Designing a minibinder against a Parvimonas haloacid dehalogenase-like hydrolase

How can a small protein hold on to a surface that mixes greasy side chains, acidic groups and a β-strand backbone? Nonpolar groups favor burial, while charges and backbone amides need partners to replace the water they give up. This site on a haloacid dehalogenase-like hydrolase from Parvimonas poses both problems to a 65-residue minibinder.

Target sequence, possibly one domain of the protein: MKAVLFDMDGVIIDSEMFYMKGTYDWISKRGFKGKLEDTFRLIGTNMEGTYNLLYEMLNKKYSISEIDEENRKYFLENPIDYKAILNPYVKEILIFLKEHKIKTAVCSSSPKKTIEKALKDCEILEYFDFIVSSDEVKKANQIQMSI

Starting binder: RRRAALLRRSARTVRGRLGPGDSVVVISGQNLFKSKENYRELRRLLLALADDDKSILVVRVRRPR

The predicted pose of the binder on its target:
């Protein structure tokens, strides 16, 4: 075995929960009567799929364009804090892998610069030998929220 | 799910940067690093892999309960 590959989103950082809690927060202010757990249907959807689900969850009161605008505005005003959402035990396993001279890689559907910023903010960038991003492949950006 | 496609393509990319006979262990799963039990199990598996000339591809998915 020569390398270990980590998924970043939901594994290294709790980015999926951050986006679901944020989404729940703003749709609740726009008439959504369900629970936070109802937003978990959005995990793993692309942007079109996400907005179609939000359209239904808001009882079709808002257009896709209005939903896009509200979502973008919300996360611009409430930016992700990568260090605050670093999962426990991540740094411990990275230290272990380094001690055993096992190469470490990370992947995400986010652009490479976004991945690097997240890892730098978490003070773990130095542990990764390889970063696999979605810069060359637009299809992989479905996990990347529309921010 | 599209996450599985991302992981497979990313594993192929990383493997292409390694030598013949090398392999990539894929670590995935919501809440994997939120549970001490899952962390301990992963560490045990990686210890076994660090001591072995052969590599095992492992994809780990855990539920929070």
């Amino acid at each position: 075995m020569k390398a270990v590959l980590f998924d970043m989103d939901g594994v290294i950082i709790d980015s999926e929960m951050f986006y679901m809690k944020g989404t729940y927060d703003w749709i609740s202010k726009r008439g959504f009567k369900g629970k936070l757990e109802d937003t978990f249907r959005l995990i793993g959807t692309n942007m079109e799929g996400t907005y179609n689900l939000l359209y239904e969850m808001l009882n079709k009161k808002y257009s896709i364009s209005e939903i896009d605008e509200e979502n973008r505005k919300y996360f611009l005003e409430n930016p992700i804090d990568y260090k605050a959402i670093l999962n426990p035990y991540v740094k411990e396993i990275l230290i272990f892998l380094k001690e055993h001279k096992i190469k470490t890689a990370v992947c995400s559907s986010s652009p490479k610069k976004t991945i690097e910023k997240a890892l730098k903010d978490c003070e773990i960038l130095e542990y990764f030998d390889f970063i696999v991003s979605s810069d060359e492949v637009k299809k992989a950006n479905q996990i990347q929220m529309s921010i | 799910r599209r996450r599985a496609a991302l992981l497979r393509r990313s594993a192929r990319t990383v493997r292409g940067r390694l030598g013949p006979g090398d392999s990539v262990v894929v670590i995935s799963g919501q809440n994997l690093f939120k549970s001490k039990e899952n962390y301990r199990e992963l560490r045990r598996l990686l210890l076994a892999l660090a001591d072995d000339d052969k590599s095992i591809l492992v994809v780990r998915v855990r539920r929070p309960r």

All structures and outcomes here are computed, and none is measured in an assay. Each variant is made from, and compared with, the baseline, meaning the best design so far. The residues being changed are always the binder's.

Variant 1. Q: Arg2 grazes target Gly44 and Asn46, while Ile27 rests on target Val4 and Phe6 and pairs its backbone with target Leu5 and Asp7. What does Arg2→Lys + Ile27→His do? A: The modelled interaction gets weaker, and the baseline stays. Neither new residue makes a steady contact, the binder shifts, and its Arg3 loses salt bridges to target Asp7 and Glu16. Polar histidine probably suits this greasy strand position poorly, though the changes are not separated.

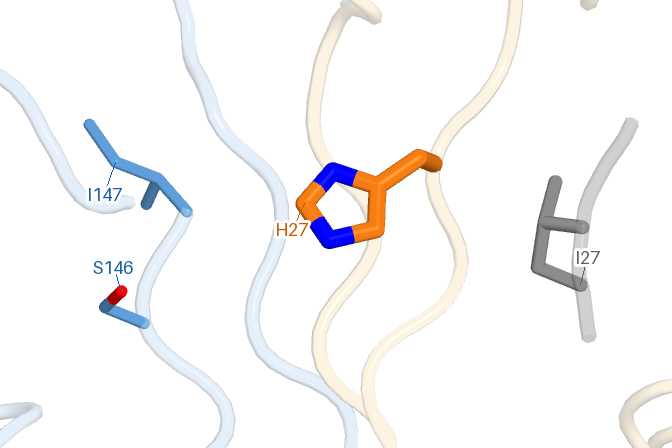
Ile27→His near target Ser146 and Ile147, with the old binder laid onto the new pose, the old side chain gray, the new one orange and target residues blue. Here and below, any dashes link polar atoms that lie close in one sampled model; some don't hold up in repeat predictions, and the text doesn't count them.

Variant 2. Q: Ser35 brushes target Tyr89, and Leu42 lies against target Ile93. How does Arg2→Tyr + Ile27→Val + Ser35→Arg + Leu42→Phe fare? A: It is predicted to be tolerated, without displacing the baseline. Binder Val27 still meets target Phe6 and pairs with target Leu5, and binder Phe42 still covers target Ile93. Tyr2 and Arg35 add little contact. Keeping positions 27 and 42 nonpolar may be what preserves the fit.

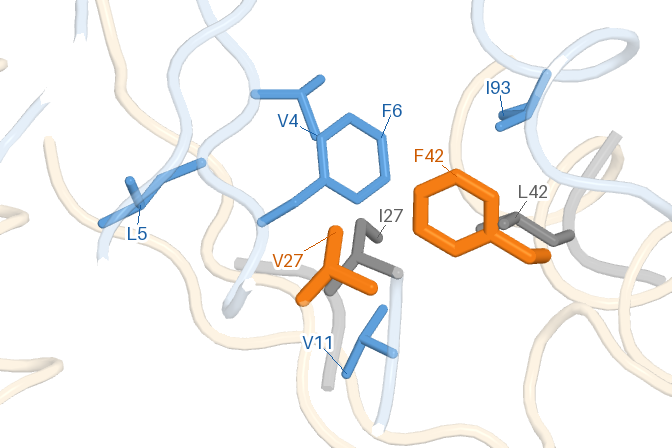
Ile27→Val and Leu42→Phe with target Val4, Leu5, Phe6, Val11 and Ile93.

Variant 3. Q: Phe33 sits among target Phe6, Val11, Tyr89, Val90 and Ile93. What follows from Phe33→Leu? A: This is a predicted gain and becomes the baseline. Leucine gives up target Phe6, keeps the other neighbors and adds a backbone hydrogen bond to target Tyr89. Binder Asn31 also forms a backbone bond with target Gly10. The smaller side chain plausibly lets the loop settle closer.

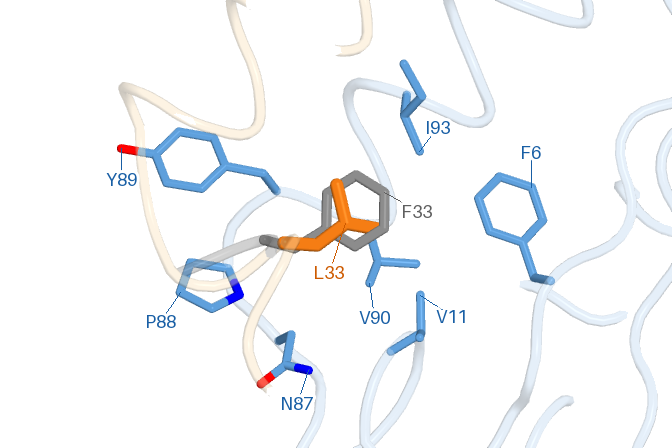
Phe33→Leu with target Phe6, Val11, Tyr89, Val90 and Ile93.

Variant 4. Q: Ala11 lightly touches target Leu5, and Val26 leans on it. Tyr39 spans target Tyr89, Glu92 and Ile93, and Leu46 meets target Phe96. What about Ala11→Pro + Val26→Arg + Tyr39→Arg + Leu46→Ala? A: It comes out behind in the prediction and is dropped. The binder docks differently, with Pro11 and Arg26 out of steady contact, Arg39 off target Glu92 and Ala46 off target Phe96. Proline within a helix and lost nonpolar packing could both contribute.

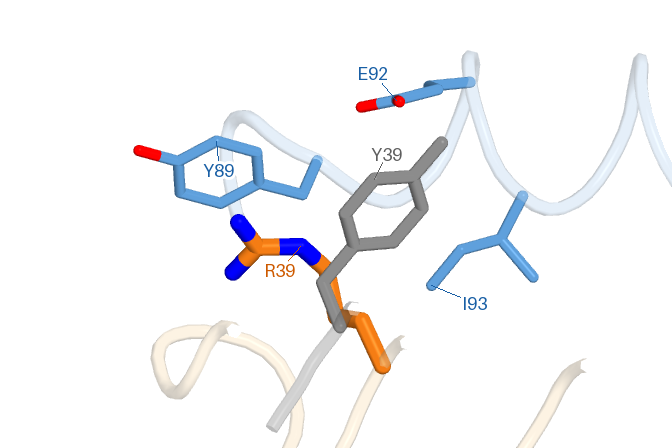
Tyr39→Arg with target Tyr89, Glu92 and Ile93.

Variant 5. Q: Leu46 rests against target Phe96. What is the effect of Leu46→Val? A: Predicted binding is about the same, so the baseline stands. Valine still reaches that ring, suggesting that a somewhat shorter nonpolar side chain suffices.

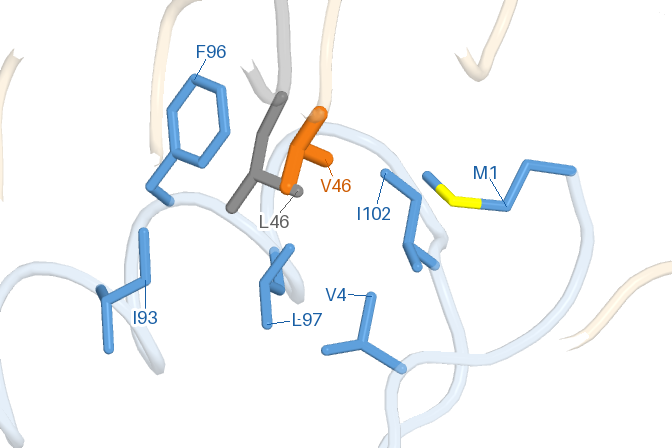
Leu46→Val with target Ile93, Phe96, Leu97 and Ile102.

Variant 6. Q: Asp52, in a loop, only skims target Lys2. Does Asp52→Glu matter? A: The prediction hardly moves, and the change is not kept. Glutamate finds no steady partner, so this position seems peripheral.

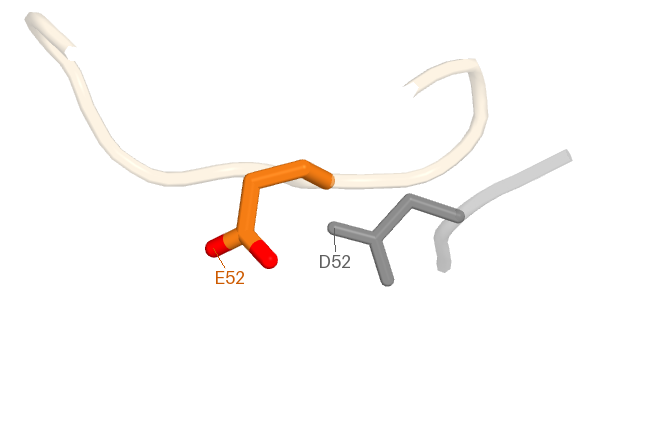
Asp52→Glu, with the old binder laid onto the new pose and no target residue close enough to draw.

Variant 7. Q: Arg17 lies on target Phe130, and Lys36 on target Tyr89. Ser23 pairs its backbone with target Ala3, while Val24 grazes target Ala3 and Leu5. What comes of Arg17→Ile + Ser23→Phe + Val24→Ile + Lys36→Glu? A: The modelled interaction gets much weaker, and the baseline holds. Those contacts all persist, and binder Phe23 adds one with target Lys2. Elsewhere, binder Val14 leaves target Ala105 and binder Leu49 loses its hydrogen bond to target Lys2. The contacts do not readily explain so large a loss.

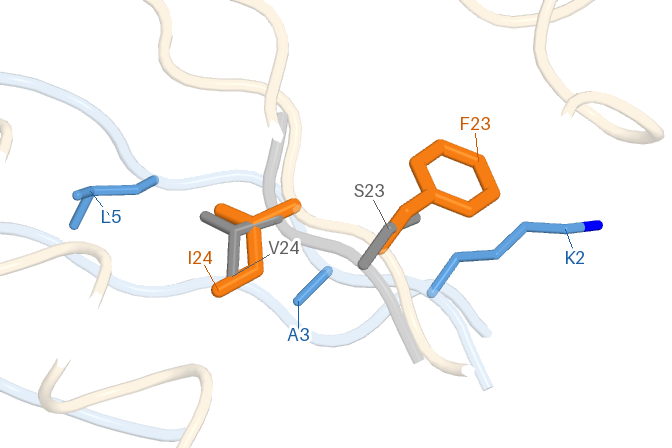
Ser23→Phe and Val24→Ile with target Lys2, Ala3 and Leu5.

Variant 8. Q: Ala11 is just within reach of target Leu5, and Leu47 presses on target Phe96. How does Ala11→Ile + Leu47→Lys compare? A: It is predicted to be very damaging and is discarded. Binder Lys47 largely leaves the ring, and Ile11 gains nothing. The first helix also loses contacts with target Asp7, Glu16 and Ala105. Extra bulk at 11 may disturb that helix, or the charge at 47 may be responsible.

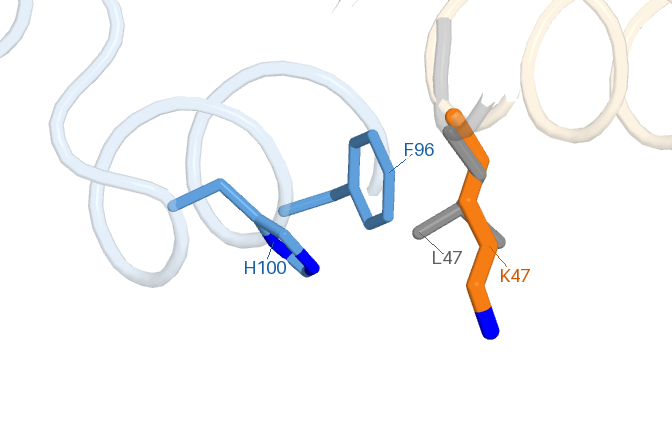
Leu47→Lys with target Phe96 and His100.

Variant 9. Q: Tyr39 covers target Tyr89, Glu92 and Ile93, and Leu47 adjoins target Phe96. What happens with Tyr39→Arg + Leu47→Phe? A: A large predicted loss leaves the baseline in place. Binder Phe47 still meets target Phe96, but Arg39 keeps only target Tyr89, and binder Leu33 loses its hold on that residue. Arginine may be a poor substitute for the broad tyrosine ring, consistent with variant 4, although neither variant isolates it.

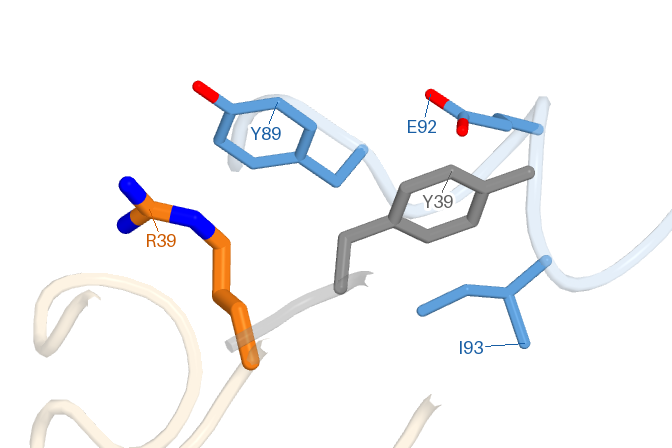
Tyr39→Arg with target Tyr89, Glu92 and Ile93.

Variant 10. Q: Arg17 stretches across target Phe130. What does Arg17→Lys bring? A: It finishes level in the prediction and is not adopted. Lysine meets the same ring, so this contact apparently does not need arginine's guanidinium group.

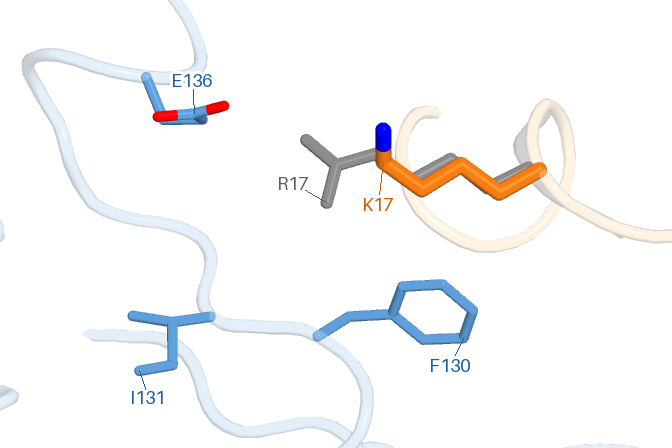
Arg17→Lys with target Phe130, Ile131 and Glu136.

Variant 11. Q: Lys34 forms a salt bridge with target Asp14 and touches target Asn87 and Pro88. How does Lys34→Arg do? A: The change is predicted to be neutral, and lysine stays. Arginine keeps the bridge and both neighbors, so either positive side chain seems to serve.

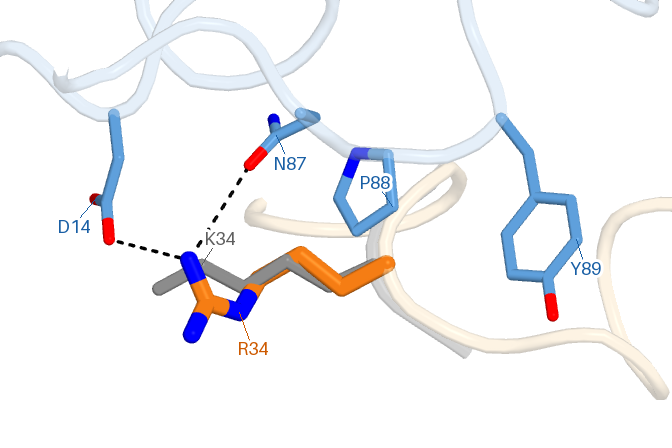
Lys34→Arg with target Asp14, Asn87, Pro88 and Tyr89.

Variant 12. Q: Starting from the same contacts with target Asp14, Asn87 and Pro88, what does Lys34→Leu do? A: It is predicted to diminish binding and is set aside. Leucine abandons those partners for target Tyr89. Since arginine is tolerated here, the missing salt bridge is the likely cost.

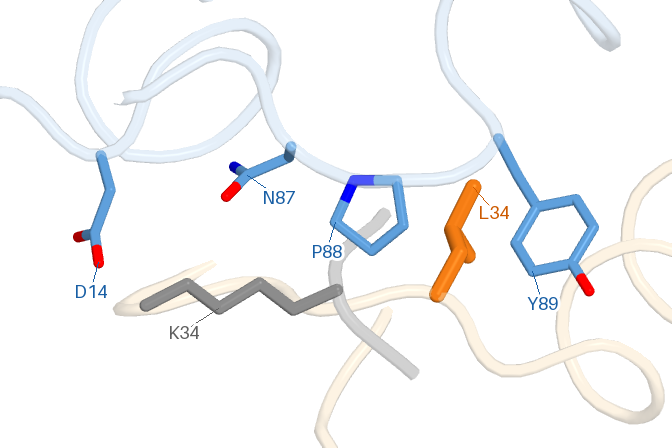
Lys34→Leu with target Asp14, Asn87, Pro88 and Tyr89.

Variant 13. Q: Ser10 nestles against target Cys107 and Val132, Ala11 brushes target Leu5, Asp22 hydrogen-bonds to the backbone of target Met1, and Leu42 contacts target Ile93. What results from Ser10→Thr + Ala11→Ile + Asp22→Glu + Leu42→Lys? A: It falls far behind in the prediction and is not kept. The binder cannot be placed reliably, so its new contacts are unknown. Crowding at 10 and 11, or a charge beside target Ile93, are possible causes.

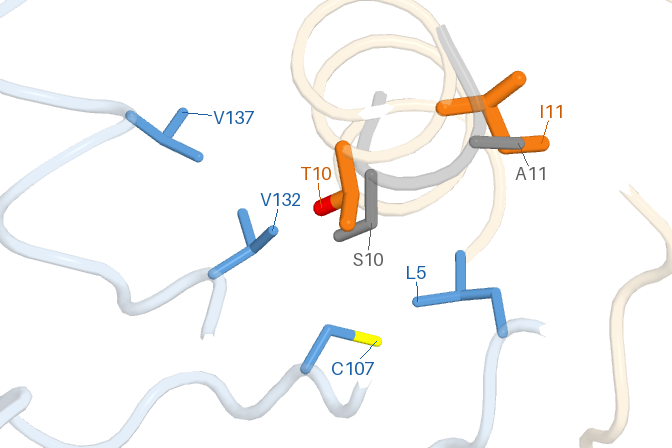
Ser10→Thr and Ala11→Ile with target Leu5, Cys107, Val132 and Val137.

Variant 14. Q: Arg12 has no steady target partner, whereas Leu42 sits on target Ile93. Where does Arg12→Gln + Leu42→Gln land? A: The result is a predicted loss, and the baseline remains. Binder Gln12 is still unengaged, Gln42 only grazes target Ile93, and binder Leu46 slips off target Phe96. A nonpolar preference at 42 would fit the results with phenylalanine, lysine and glutamine, though none is tested alone.

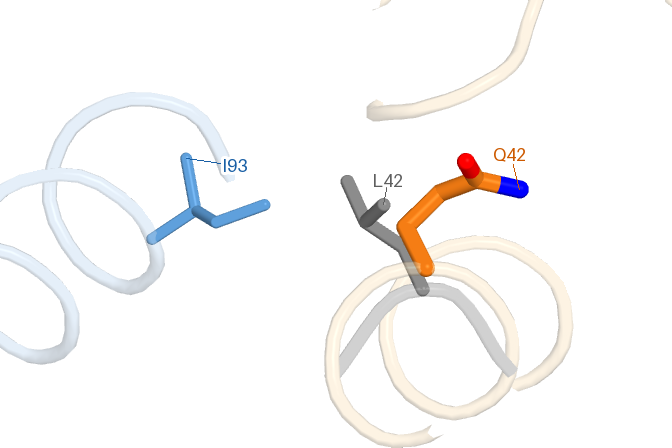
Leu42→Gln with target Ile93.

Variant 15. Q: Arg1 makes no lasting target contact, and Arg3 forms salt bridges with target Asp7 and Glu16. What is the outcome of Arg1→Met + Arg3→Lys? A: The pair is predicted to boost binding and becomes the baseline. Binder Lys3 keeps both bridges and adds a hydrogen bond to the backbone of target Asp9, while binder Met1 has no steady partner. Lysine's compact ammonium group may fit this acidic cluster better, but the credit cannot be divided.

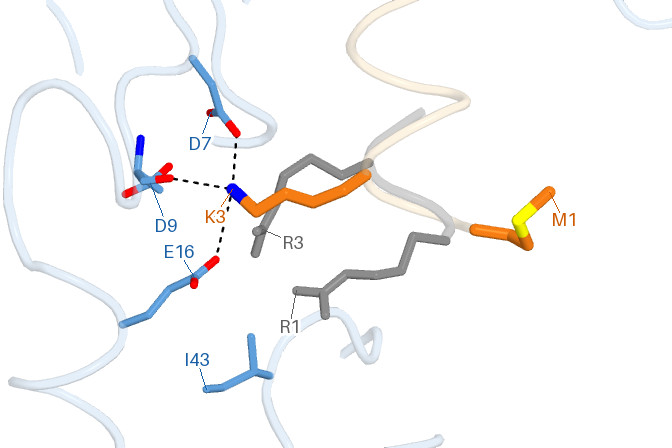
Arg3→Lys and Arg1→Met with target Asp7, Asp9, Glu16 and Ile43.

Variant 16. Q: Arg2 makes glancing contact with target Ser109. What about Arg2→Asn? A: The modelled interaction is essentially unchanged, as is the baseline. Asparagine has no steady contact, like lysine and tyrosine before it, so position 2 probably contributes little.

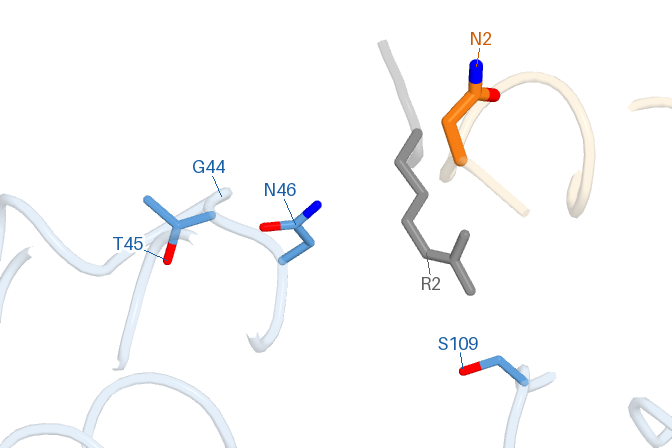
Arg2→Asn with target Gly44, Thr45, Asn46 and Ser109.

Variant 17. Q: Thr13 rests on target Val132, Ser28 skims target Val11, Leu32 skims target Gly10, and Ser55 has no steady partner. How does Thr13→Ile + Ser28→Pro + Leu32→Ala + Ser55→Pro fare? A: It comes out ahead in the prediction and is carried forward. Binder Ile13 extends from target Val132 to Val137 and Ala140, while the other new residues make little or no contact. Binder Tyr39 gains a hydrogen bond to the backbone of target Glu92. Fuller nonpolar coverage at 13 is a plausible reason, though the prolines might also help by stiffening loops.

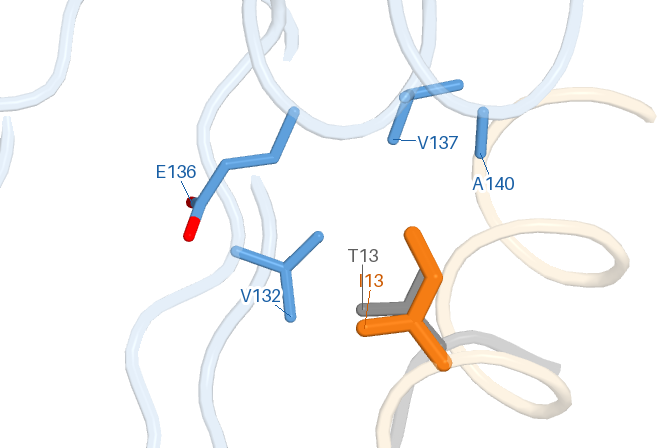
Thr13→Ile with target Val132, Glu136, Val137 and Ala140.

The best design combines variants 3, 15 and 17. It is predicted to bind far better than the starting design, with a confidently modelled interface.

Final binder: MRKAALLRRSARIVRGRLGPGDSVVVIPGQNALKSKENYRELRRLLLALADDDKPILVVRVRRPR

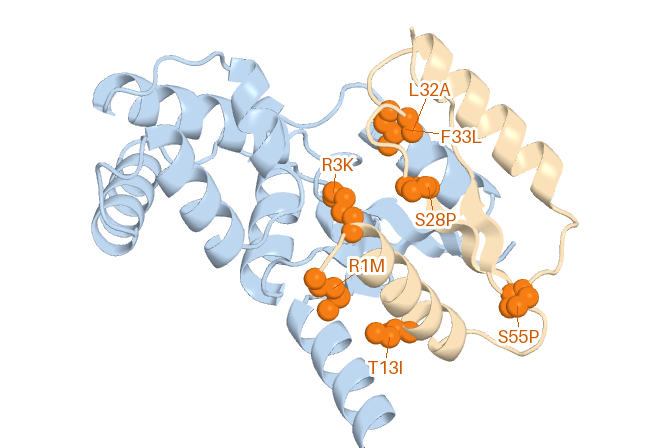
The whole final complex, with the target pale blue, the binder pale orange and side chains that differ from the start as orange spheres.

What does this target want? The predictions favor a binder strand, through Ser23, Val25 and Ile27, that pairs with the backbone of target Lys2, Ala3 and Leu5, with isoleucine or valine at 27 against target Phe6. They favor leucine over phenylalanine at binder position 33, beside target Tyr89, Val90 and Ile93. The best model also places binder Tyr39 and a nonpolar residue at 42 on target Ile93, Leu47 on target Phe96, and Ile13 across target Val132, Val137 and Ala140. Positive side chains are favored at binder position 3, where lysine meets target Asp7 and Glu16, and at 34, where lysine or arginine meets target Asp14.

The clearest change to avoid is trading the charge at 34 for leucine. The predictions also disfavor polar or charged replacements at binder positions 27, 42 and 47, phenylalanine at 47, arginine at 39, and proline or isoleucine at 11, although each of these appears only in company with other changes.